The target is a TetR-like C-terminal domain from a Catenulispora protein, which may be larger than the stretch used here.

Target sequence: TIPDPFTALVAELTDFQRGVSRPGRLSLVGTMLQENTDPQVQQRYQARVIHPRRHRITAILQAAQALGQIDHDADLTLAVPMCTGTWYGRALAGDPIPTDWPTRTATLVWRALGGEAREAQS

The site runs from a loop holding the target's R22, P23 and G24, along a helix bearing R25, S27, L28, T31 and M32, through a loop with N36, T37 and D38, to a helix presenting Q40, V41, R44, Y45 and R48. Its arginines supply positive charge around a hydrophobic patch. The starting design is a 72-residue minibinder that lays two helices across this surface.

Starting binder: GDEEEEEEEIERIVTEIIRRLHRPLQRILRALERFMERFPGEDNEKIEKIMDDAIDDFFDTVEEVMDFFDGQ

Co-folded model of the target and the binder:
Amino acid sequence: TIPDPFTALVAELTDFQRGVSRPGRLSLVGTMLQENTDPQVQQRYQARVIHPRRHRITAILQAAQALGQIDHDADLTLAVPMCTGTWYGRALAGDPIPTDWPTRTATLVWRALGGEAREAQS
Amino acid sequence: GDEEEEEEEIERIVTEIIRRLHRPLQRILRALERFMERFPGEDNEKIEKIMDDAIDDFFDTVEEVMDFFDGQ
Repeated sequence: TIPDPFTALVAELTDFQRGVSRPGRLSLVGTMLQENTDPQVQQRYQARVIHPRRHRITAILQAAQALGQIDHDADLTLAVPMCTGTWYGRALAGDPIPTDWPTRTATLVWRALGGEAREAQS
Repeated sequence: GDEEEEEEEIERIVTEIIRRLHRPLQRILRALERFMERFPGEDNEKIEKIMDDAIDDFFDTVEEVMDFFDGQ
């Protein structure tokens, strides 16, 4: 169970930010997006890296729905990629990524899903 | 500063290693895929296992490289 989904999302995005800041990680992501990368390589990357994160975020947002913190019919199919997508958007633009990106992103996601901004609990 | 220059150099090194590991993998996969197209039905499971192992080796090696430089 996830008793405080907003705080859990902030923690998950904090971990994402650490992982994607590793040397060469963004270059690996770019390699996986190349048209000529074999689909089996892309699928293996998805299974090793992408899907586990998405499953954890999905579980967090489902807990928020069950607790009434976001709309029970919220579109989690798009909400899950929204959680990490703002990082990639700023990185592609060459924009600095703020140190509080996890909290600010989680706040925007909550508002988009019909919830109110919350403070992350430690 | 020197720390920022070092981080940029490490990024270039890891990026180049990824590229140099990825290109041969792509060539191997294409060769094996073409072989299975020409000779379908025979040892395809064994060939697919070779391909799976090569793909896993690629990701394992990339992770090891990233781990080595992550503490620099």

All structures and binding outcomes here come from computer models, not measurements. Each variant is built on, and compared with, the best design so far, called the template. Substitutions always refer to the binder.

## Variant 1: L29I/D56Y

L29I/D56Y is predicted to impair binding. On helix 1, isoleucine touches the target's D38 just as leucine does. On helix 2, D56 forms salt bridges with the target's R44 and R48, whereas tyrosine only rests against them, and the binder's D52 also loses its backbone hydrogen bond to R44. The missing charge pairing is the likelier cost, though neither substitution is tested alone.

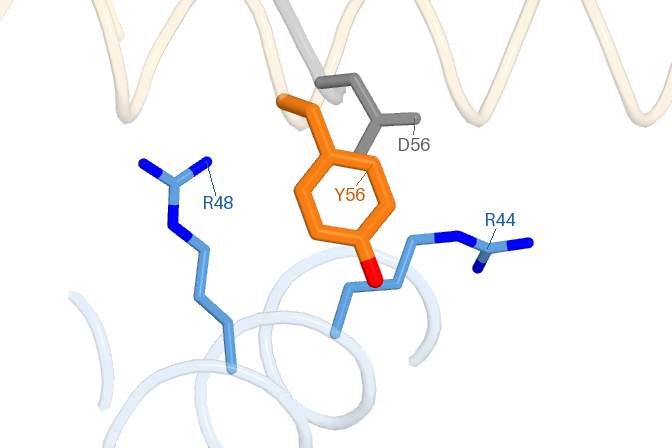
D56Y beside the target's R44 and R48, with the old side chain gray, the new one orange and target residues blue. Only one of the repeated predictions is pictured each time, with dashes for its possible hydrogen bonds; some don't hold up in repeat predictions, and the text doesn't count them.

## Variant 2: E48Q/G71S

With E48Q/G71S, computed binding goes up. In helix 2, E48 has no consistent partner, but the neutral amide of glutamine hydrogen-bonds to the target's Q40. Position 71 makes no lasting contact as glycine or serine. The new bond is a plausible source of the gain, although serine could contribute indirectly. Both substitutions enter the template.

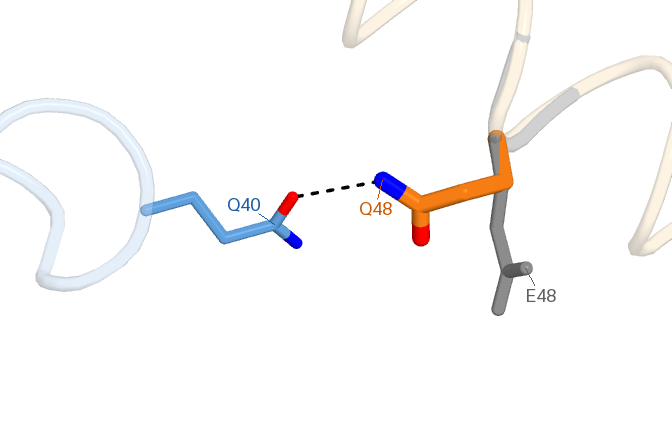
E48Q with the target's Q40.

## Variant 3: T15L/H22M

T15L/H22M underperforms badly in silico. Both sites are on helix 1, where T15 hydrogen-bonds to the target's S27 and H22 to its T37. The greasy replacements keep neither bond: leucine moves against the target's G24, and methionine lies on T31 and M32. The whole binder shifts, and its I10 and V14 leave the target's P23. These polar contacts may help hold the helix in register.

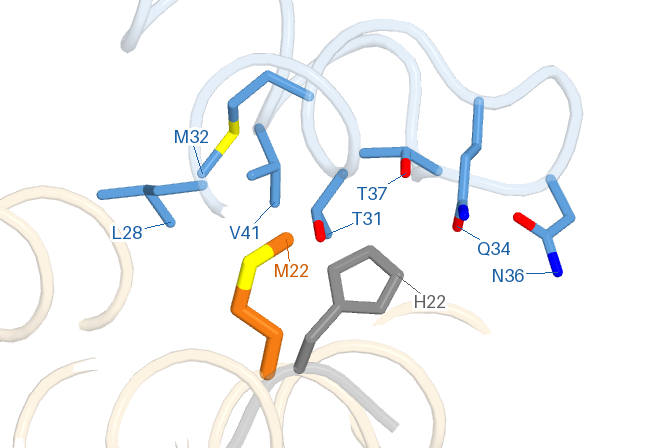
H22M among the target's T31, M32, T37 and nearby residues.

## Variant 4: M51T/F59Y

Predicted binding is sharply reduced for M51T/F59Y, and the model cannot place the binder reliably. In the template, M51 only grazes the target's Q40, while F59 on helix 2 sits among its M32, V41, R44, Y45 and R48. Tyrosine adds a hydroxyl that may find neither room nor a partner there, though M51T could share the blame.

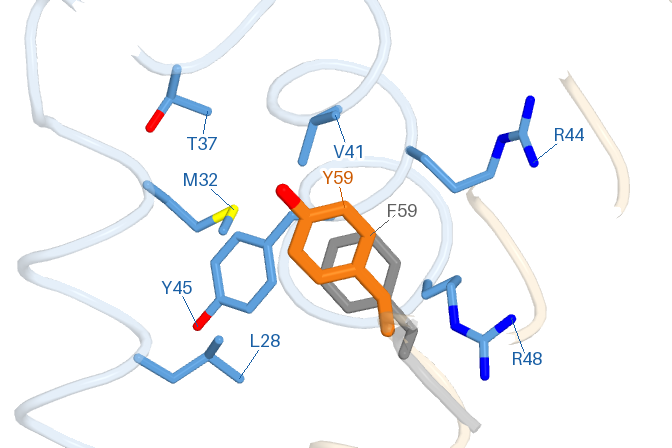
F59Y laid onto the template's pose, with the target's M32, V41, R44, Y45 and R48.

## Variant 5: E63D/M66Y

Computed binding goes down with E63D/M66Y. On helix 2, E63 pairs with the target's R22 and R25, but the shorter aspartate pairs with R48 instead. Tyrosine keeps methionine's contacts with the target's R22, G24, R25 and L28 and adds a hydrogen bond to the G24 backbone, while the binder's I18 loses touch with G24. The new bond may not make up for a bulkier ring and rearranged salt bridges.

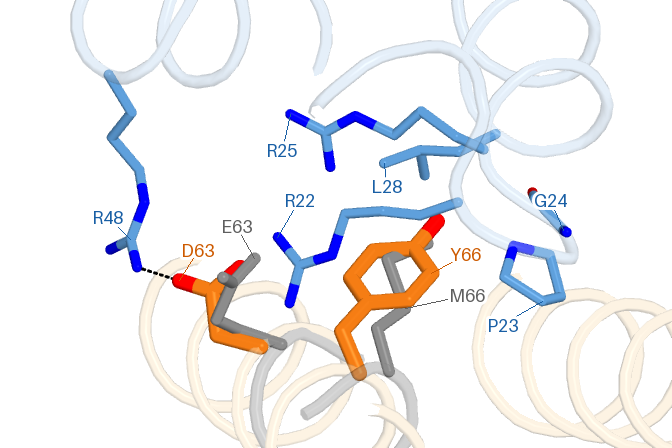
M66Y and E63D near the target's R22, G24, R25, L28 and R48.

## Variant 6: F59Y/V62L

F59Y/V62L is predicted to impair binding severely, and no dependable complex emerges. V62, on helix 2, just brushes the target's L28, and a larger leucine could crowd that spot. Still, F59Y has now accompanied a steep drop with two different partners, which strengthens the suspicion that the hydrophobic pocket by the target's M32 and V41 rejects a hydroxyl.

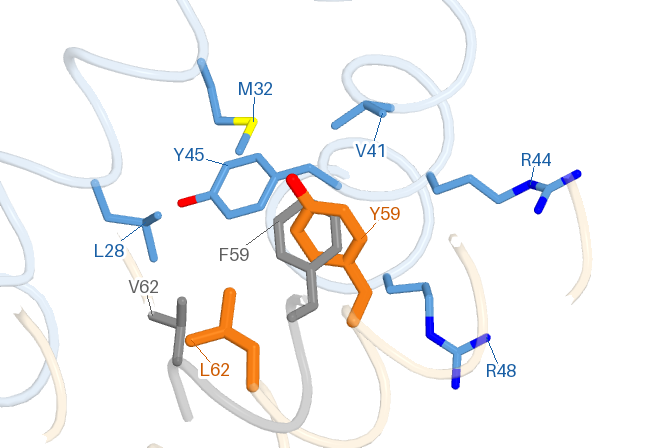
F59Y and V62L with the target's L28, M32, V41 and Y45.

## Variant 7: V62D/M66R

For V62D/M66R, computed binding falls steeply, leaving the binder's placement uncertain. Both original side chains are hydrophobic and face the target's L28. In that arrangement, aspartate would bring a charge against the leucine, and arginine would put positive charge beside the target's R22 and R25. Either could be costly.

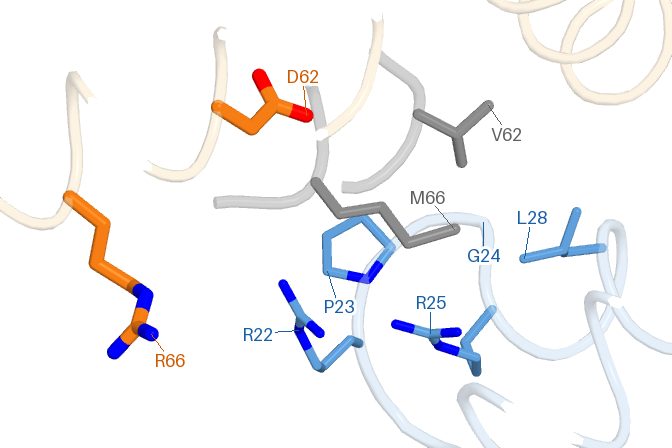
M66R and V62D overlaid on the template's pose, near the target's R22, R25 and L28.

## Variant 8: Q48Y/D56W

Q48Y/D56W heavily underperforms in silico and yields no trustworthy binding arrangement. It replaces the glutamine that bonds to the target's Q40 and the aspartate that pairs with its R44 and R48. As with D56Y, an aromatic ring seems a poor exchange for an acid between arginines, although Q48Y may also matter.

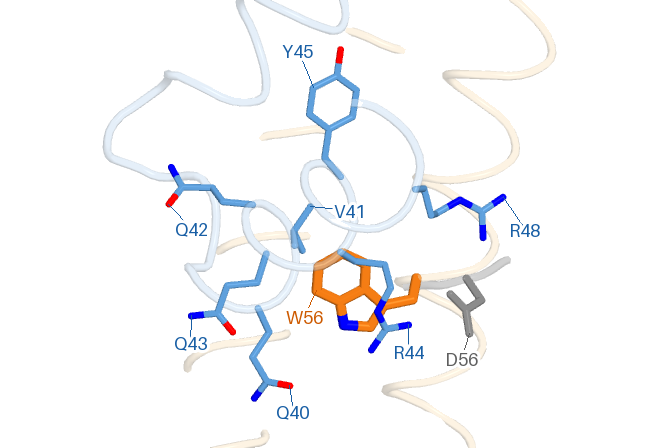
D56W laid onto the template's pose, beside the target's Q40, R44 and R48.

## Variant 9: I55L/E63D

Predicted binding is essentially unchanged by I55L/E63D. On helix 2, leucine fits against the target's Q40, V41 and R44 as isoleucine does. Aspartate at 63 keeps the salt bridge to the target's R22 and trades R25 for R48. This apparent tolerance of a shorter acid points toward M66Y as the problem in variant 5. The template stays as it is.

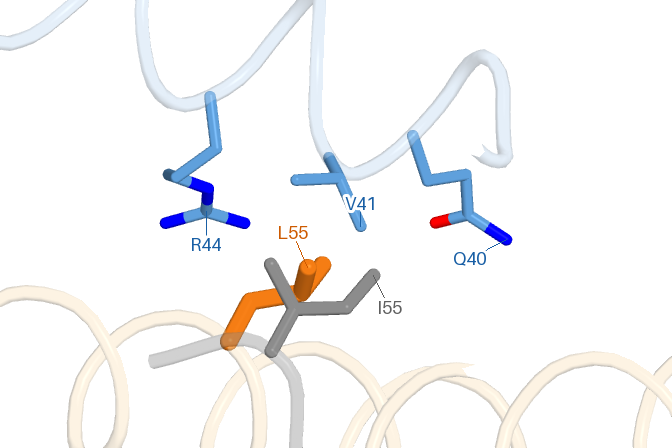
I55L against the target's Q40, V41 and R44.

## Variant 10: H22Y/F69L

H22Y/F69L brings a large drop in computed binding. Tyrosine gives up histidine's contacts with the target's T31 and T37, reaching instead to V41 and the D38 backbone. The binder's neighboring Q26 loses its hold on T37 and that same backbone, suggesting that the larger ring displaces it. Near the end of helix 2, leucine loses phenylalanine's faint contact with the target's P23.

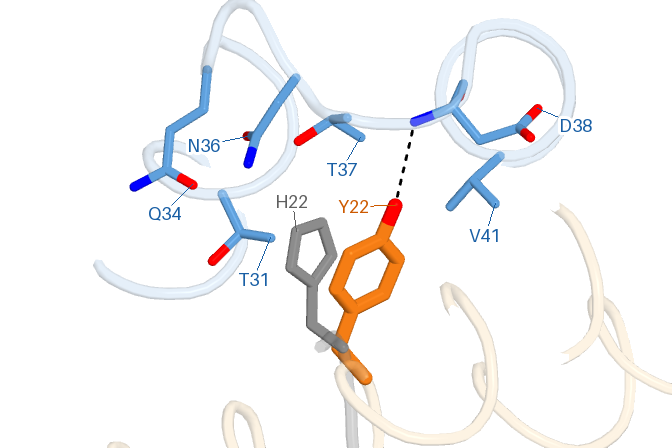
H22Y near the target's T31, T37, D38 and V41.

## Variant 11: F58S/D70P

With F58S/D70P, predicted binding is greatly reduced, and the model settles on no clear position for the binder. Serine is too small and polar to cover the target's L28 as F58 does. Proline cannot reproduce D70's salt bridge to the target's R22 and may distort the end of helix 2. The two effects cannot be separated here.

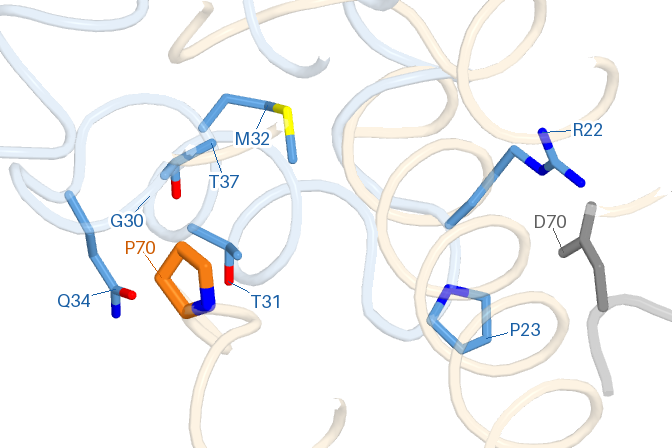
D70P overlaid on the template's pose, with target residues including R22 and P23.

## Variant 12: R30E/F58Q

R30E/F58Q is predicted to weaken binding drastically, again without a reliable complex. On helix 1, glutamate cannot donate arginine's hydrogen bond to the target's N36 backbone, and it adds negative charge near the target's D38. Glutamine at 58 puts a polar group against the target's L28. Together with F58S, this suggests that the position needs a hydrophobic side chain.

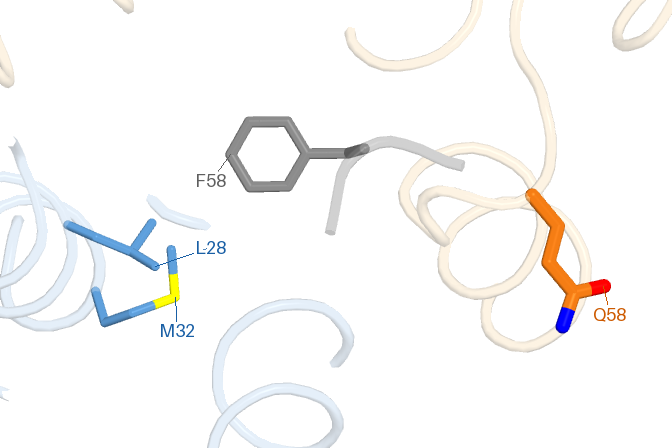
F58Q laid onto the template's pose, by the target's L28 and M32.

## Variant 13: I10N/E11D

I10N/E11D outperforms the template in silico. Early in helix 1, asparagine keeps isoleucine's contact with the target's P23, and aspartate keeps glutamate's hydrogen bond to the G24 backbone. The binder's F69 settles more firmly on P23, but its H22 loses the bond to T37, M66 leaves G24, and D70 loses the salt bridge to R22. These contacts do not clearly explain the gain. Both substitutions are carried forward.

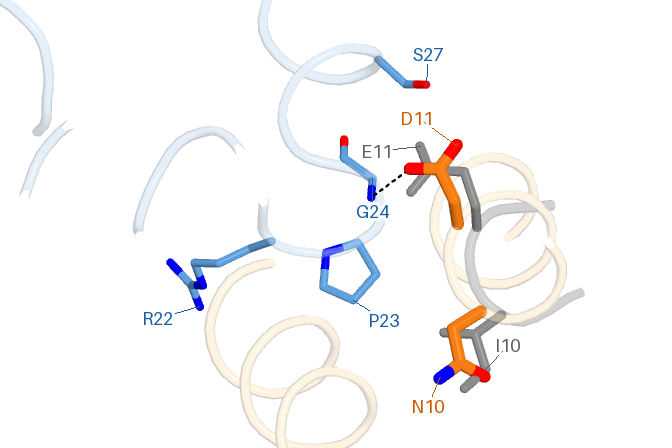
E11D and I10N beside the target's R22, P23, G24 and S27.

## Variant 14: N10I/M66D

Computed binding goes down for N10I/M66D. The restored isoleucine still touches the target's P23. Aspartate at 66 gains salt bridges to the target's R22 and R25 but gives up methionine's contact with L28, and the binder's T15 loses its bond to S27. Hydrophobic coverage may be worth more here than extra charge pairing, though reversing I10N could also contribute.

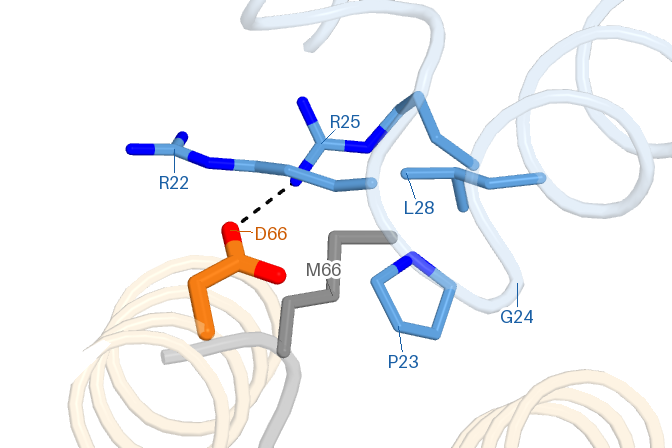
M66D with the target's R22, R25 and L28.

## Variant 15: F69Y/D70G

F69Y/D70G leaves predicted binding about where it was. Both original residues rest on the target's P23, and both replacements only skim it. Elsewhere, the binder's V62 draws closer to the target's L28, while E63 loses its salt bridge to R25. The end of helix 2 appears forgiving, but the template is retained.

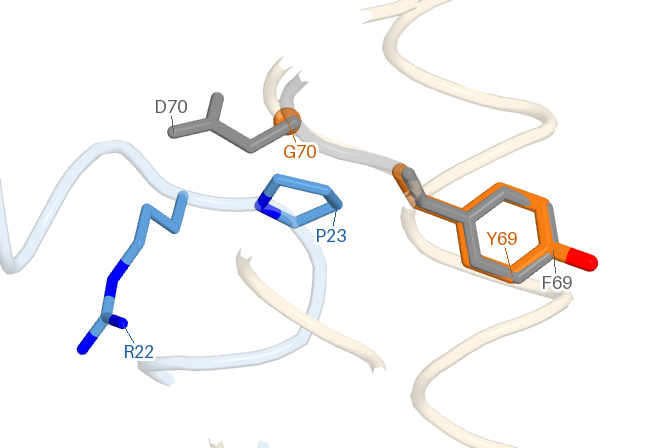
D70G and F69Y near the target's R22 and P23.

## Variant 16: M51I/D70G

In silico, M51I/D70G performs much like the template and is not adopted. Isoleucine, like methionine, makes only glancing contact with the target's Q40. Glycine again loosens the contact with the target's P23, and the binder's F69 slips off it too. These peripheral contacts seem to contribute little.

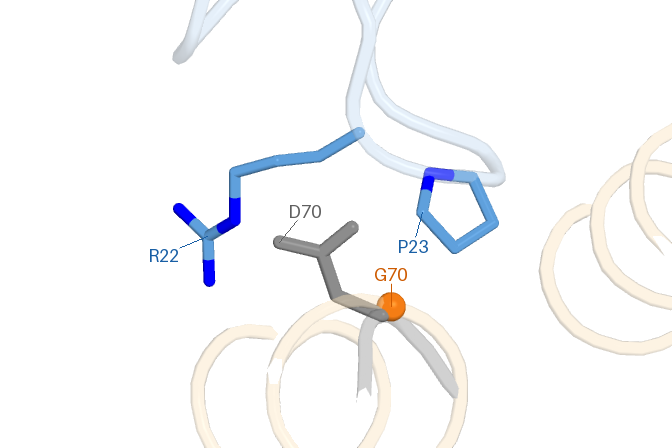
D70G beside the target's R22 and P23.

## Variant 17: F35L/D70G

Computed binding holds roughly steady with F35L/D70G, so the template stands. Position 35 on helix 1 has no lasting target contact with either side chain, and glycine again only grazes the target's P23. The repeated tolerance of D70G suggests that the drop in variant 11 owes more to proline or F58S than to losing the acid.

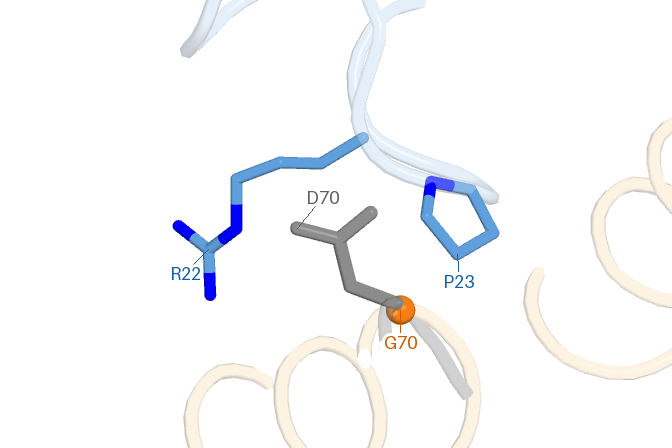
D70G with the target's R22 and P23.

## Variant 18: R23A/N44Q

R23A/N44Q is predicted to make little difference to binding and is not kept. Neither position, on helix 1 and helix 2 respectively, engages the target consistently before or after. Small shifts elsewhere may offset each other: the binder's H22 regains its bond to the target's T37, while Q26 loses its bond to the N36 backbone.

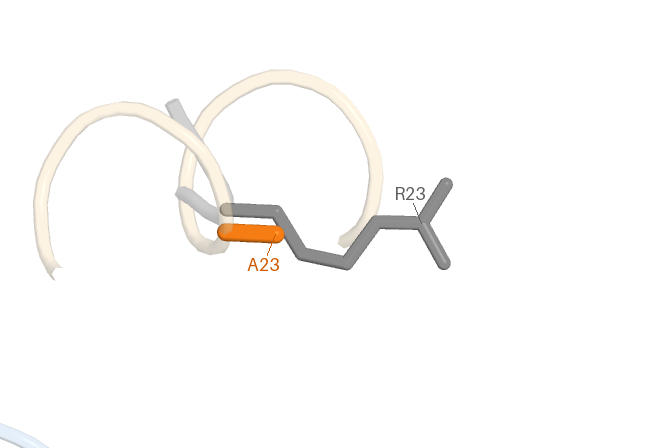
R23A, with no target residue close enough to be drawn.

## Variant 19: Q26K/F59H

Predicted binding is far lower for Q26K/F59H, and the binder cannot be placed with any certainty. On helix 1, Q26 hydrogen-bonds to the target's backbone at D38, a role lysine may not fill. Histidine puts a smaller, polar ring into the pocket by the target's M32 and V41. This fits the F59Y results, although position 59 is never changed alone.

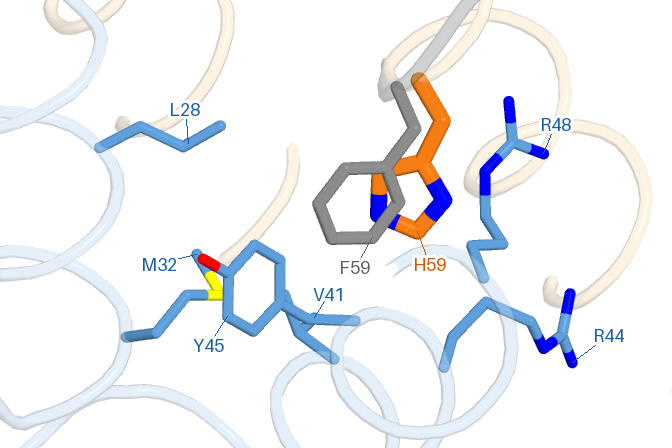
F59H overlaid on the template's pose, among the target's M32, V41, R44, Y45 and R48.

## The resulting design

The best design is variant 13, which carries I10N/E11D/E48Q/G71S. It outperforms the starting binder in silico, and its interface is modelled with confidence.

Final binder: GDEEEEEEENDRIVTEIIRRLHRPLQRILRALERFMERFPGEDNEKIQKIMDDAIDDFFDTVEEVMDFFDSQ

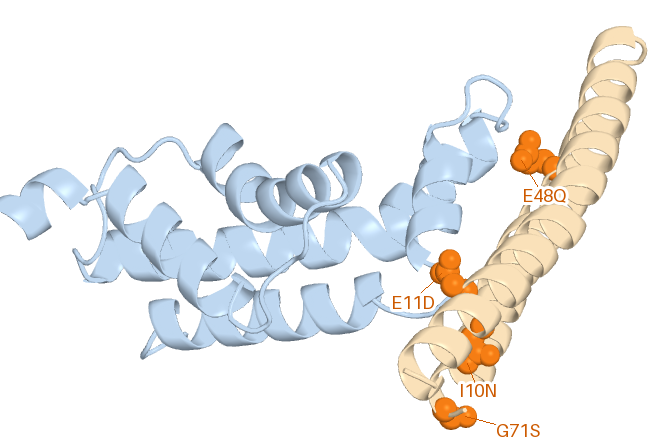
The final complex, with the target pale blue, the binder pale orange and side chains that differ from the start as orange spheres.

## What this target wants

The predictions favor a hydrophobic center on the binder's helix 2: phenylalanine at 59 in the pocket by the target's M32, V41 and Y45, with F58 and M66 covering its L28, and isoleucine or leucine at 55 against its V41. Around that center, they favor acids at binder positions 52, 56, 60, 63 and 67 facing the target's arginines. Of these, only 56 and 63 are varied, and 63 appears to accept either acid.

On helix 1, the favored designs keep the polar T15, H22 and Q26 along the target's S27, T31 and N36–D38 loop. The predicted gains come at the edges, with N10 and D11 by the target's P23 and G24, and with Q48, introduced alongside S71, bonding to its Q40. Binder positions 23, 35, 44, 51, 69 and 70 tolerate at least some change.

Because substitutions come in pairs, the cautions are inferences. The predictions argue against polar groups at 58 and 59, aromatics in place of D56, charge or a bulky ring at 66, and methionine or tyrosine in place of H22. An added hydrogen bond or salt bridge does not seem to pay when it disturbs the packing around it.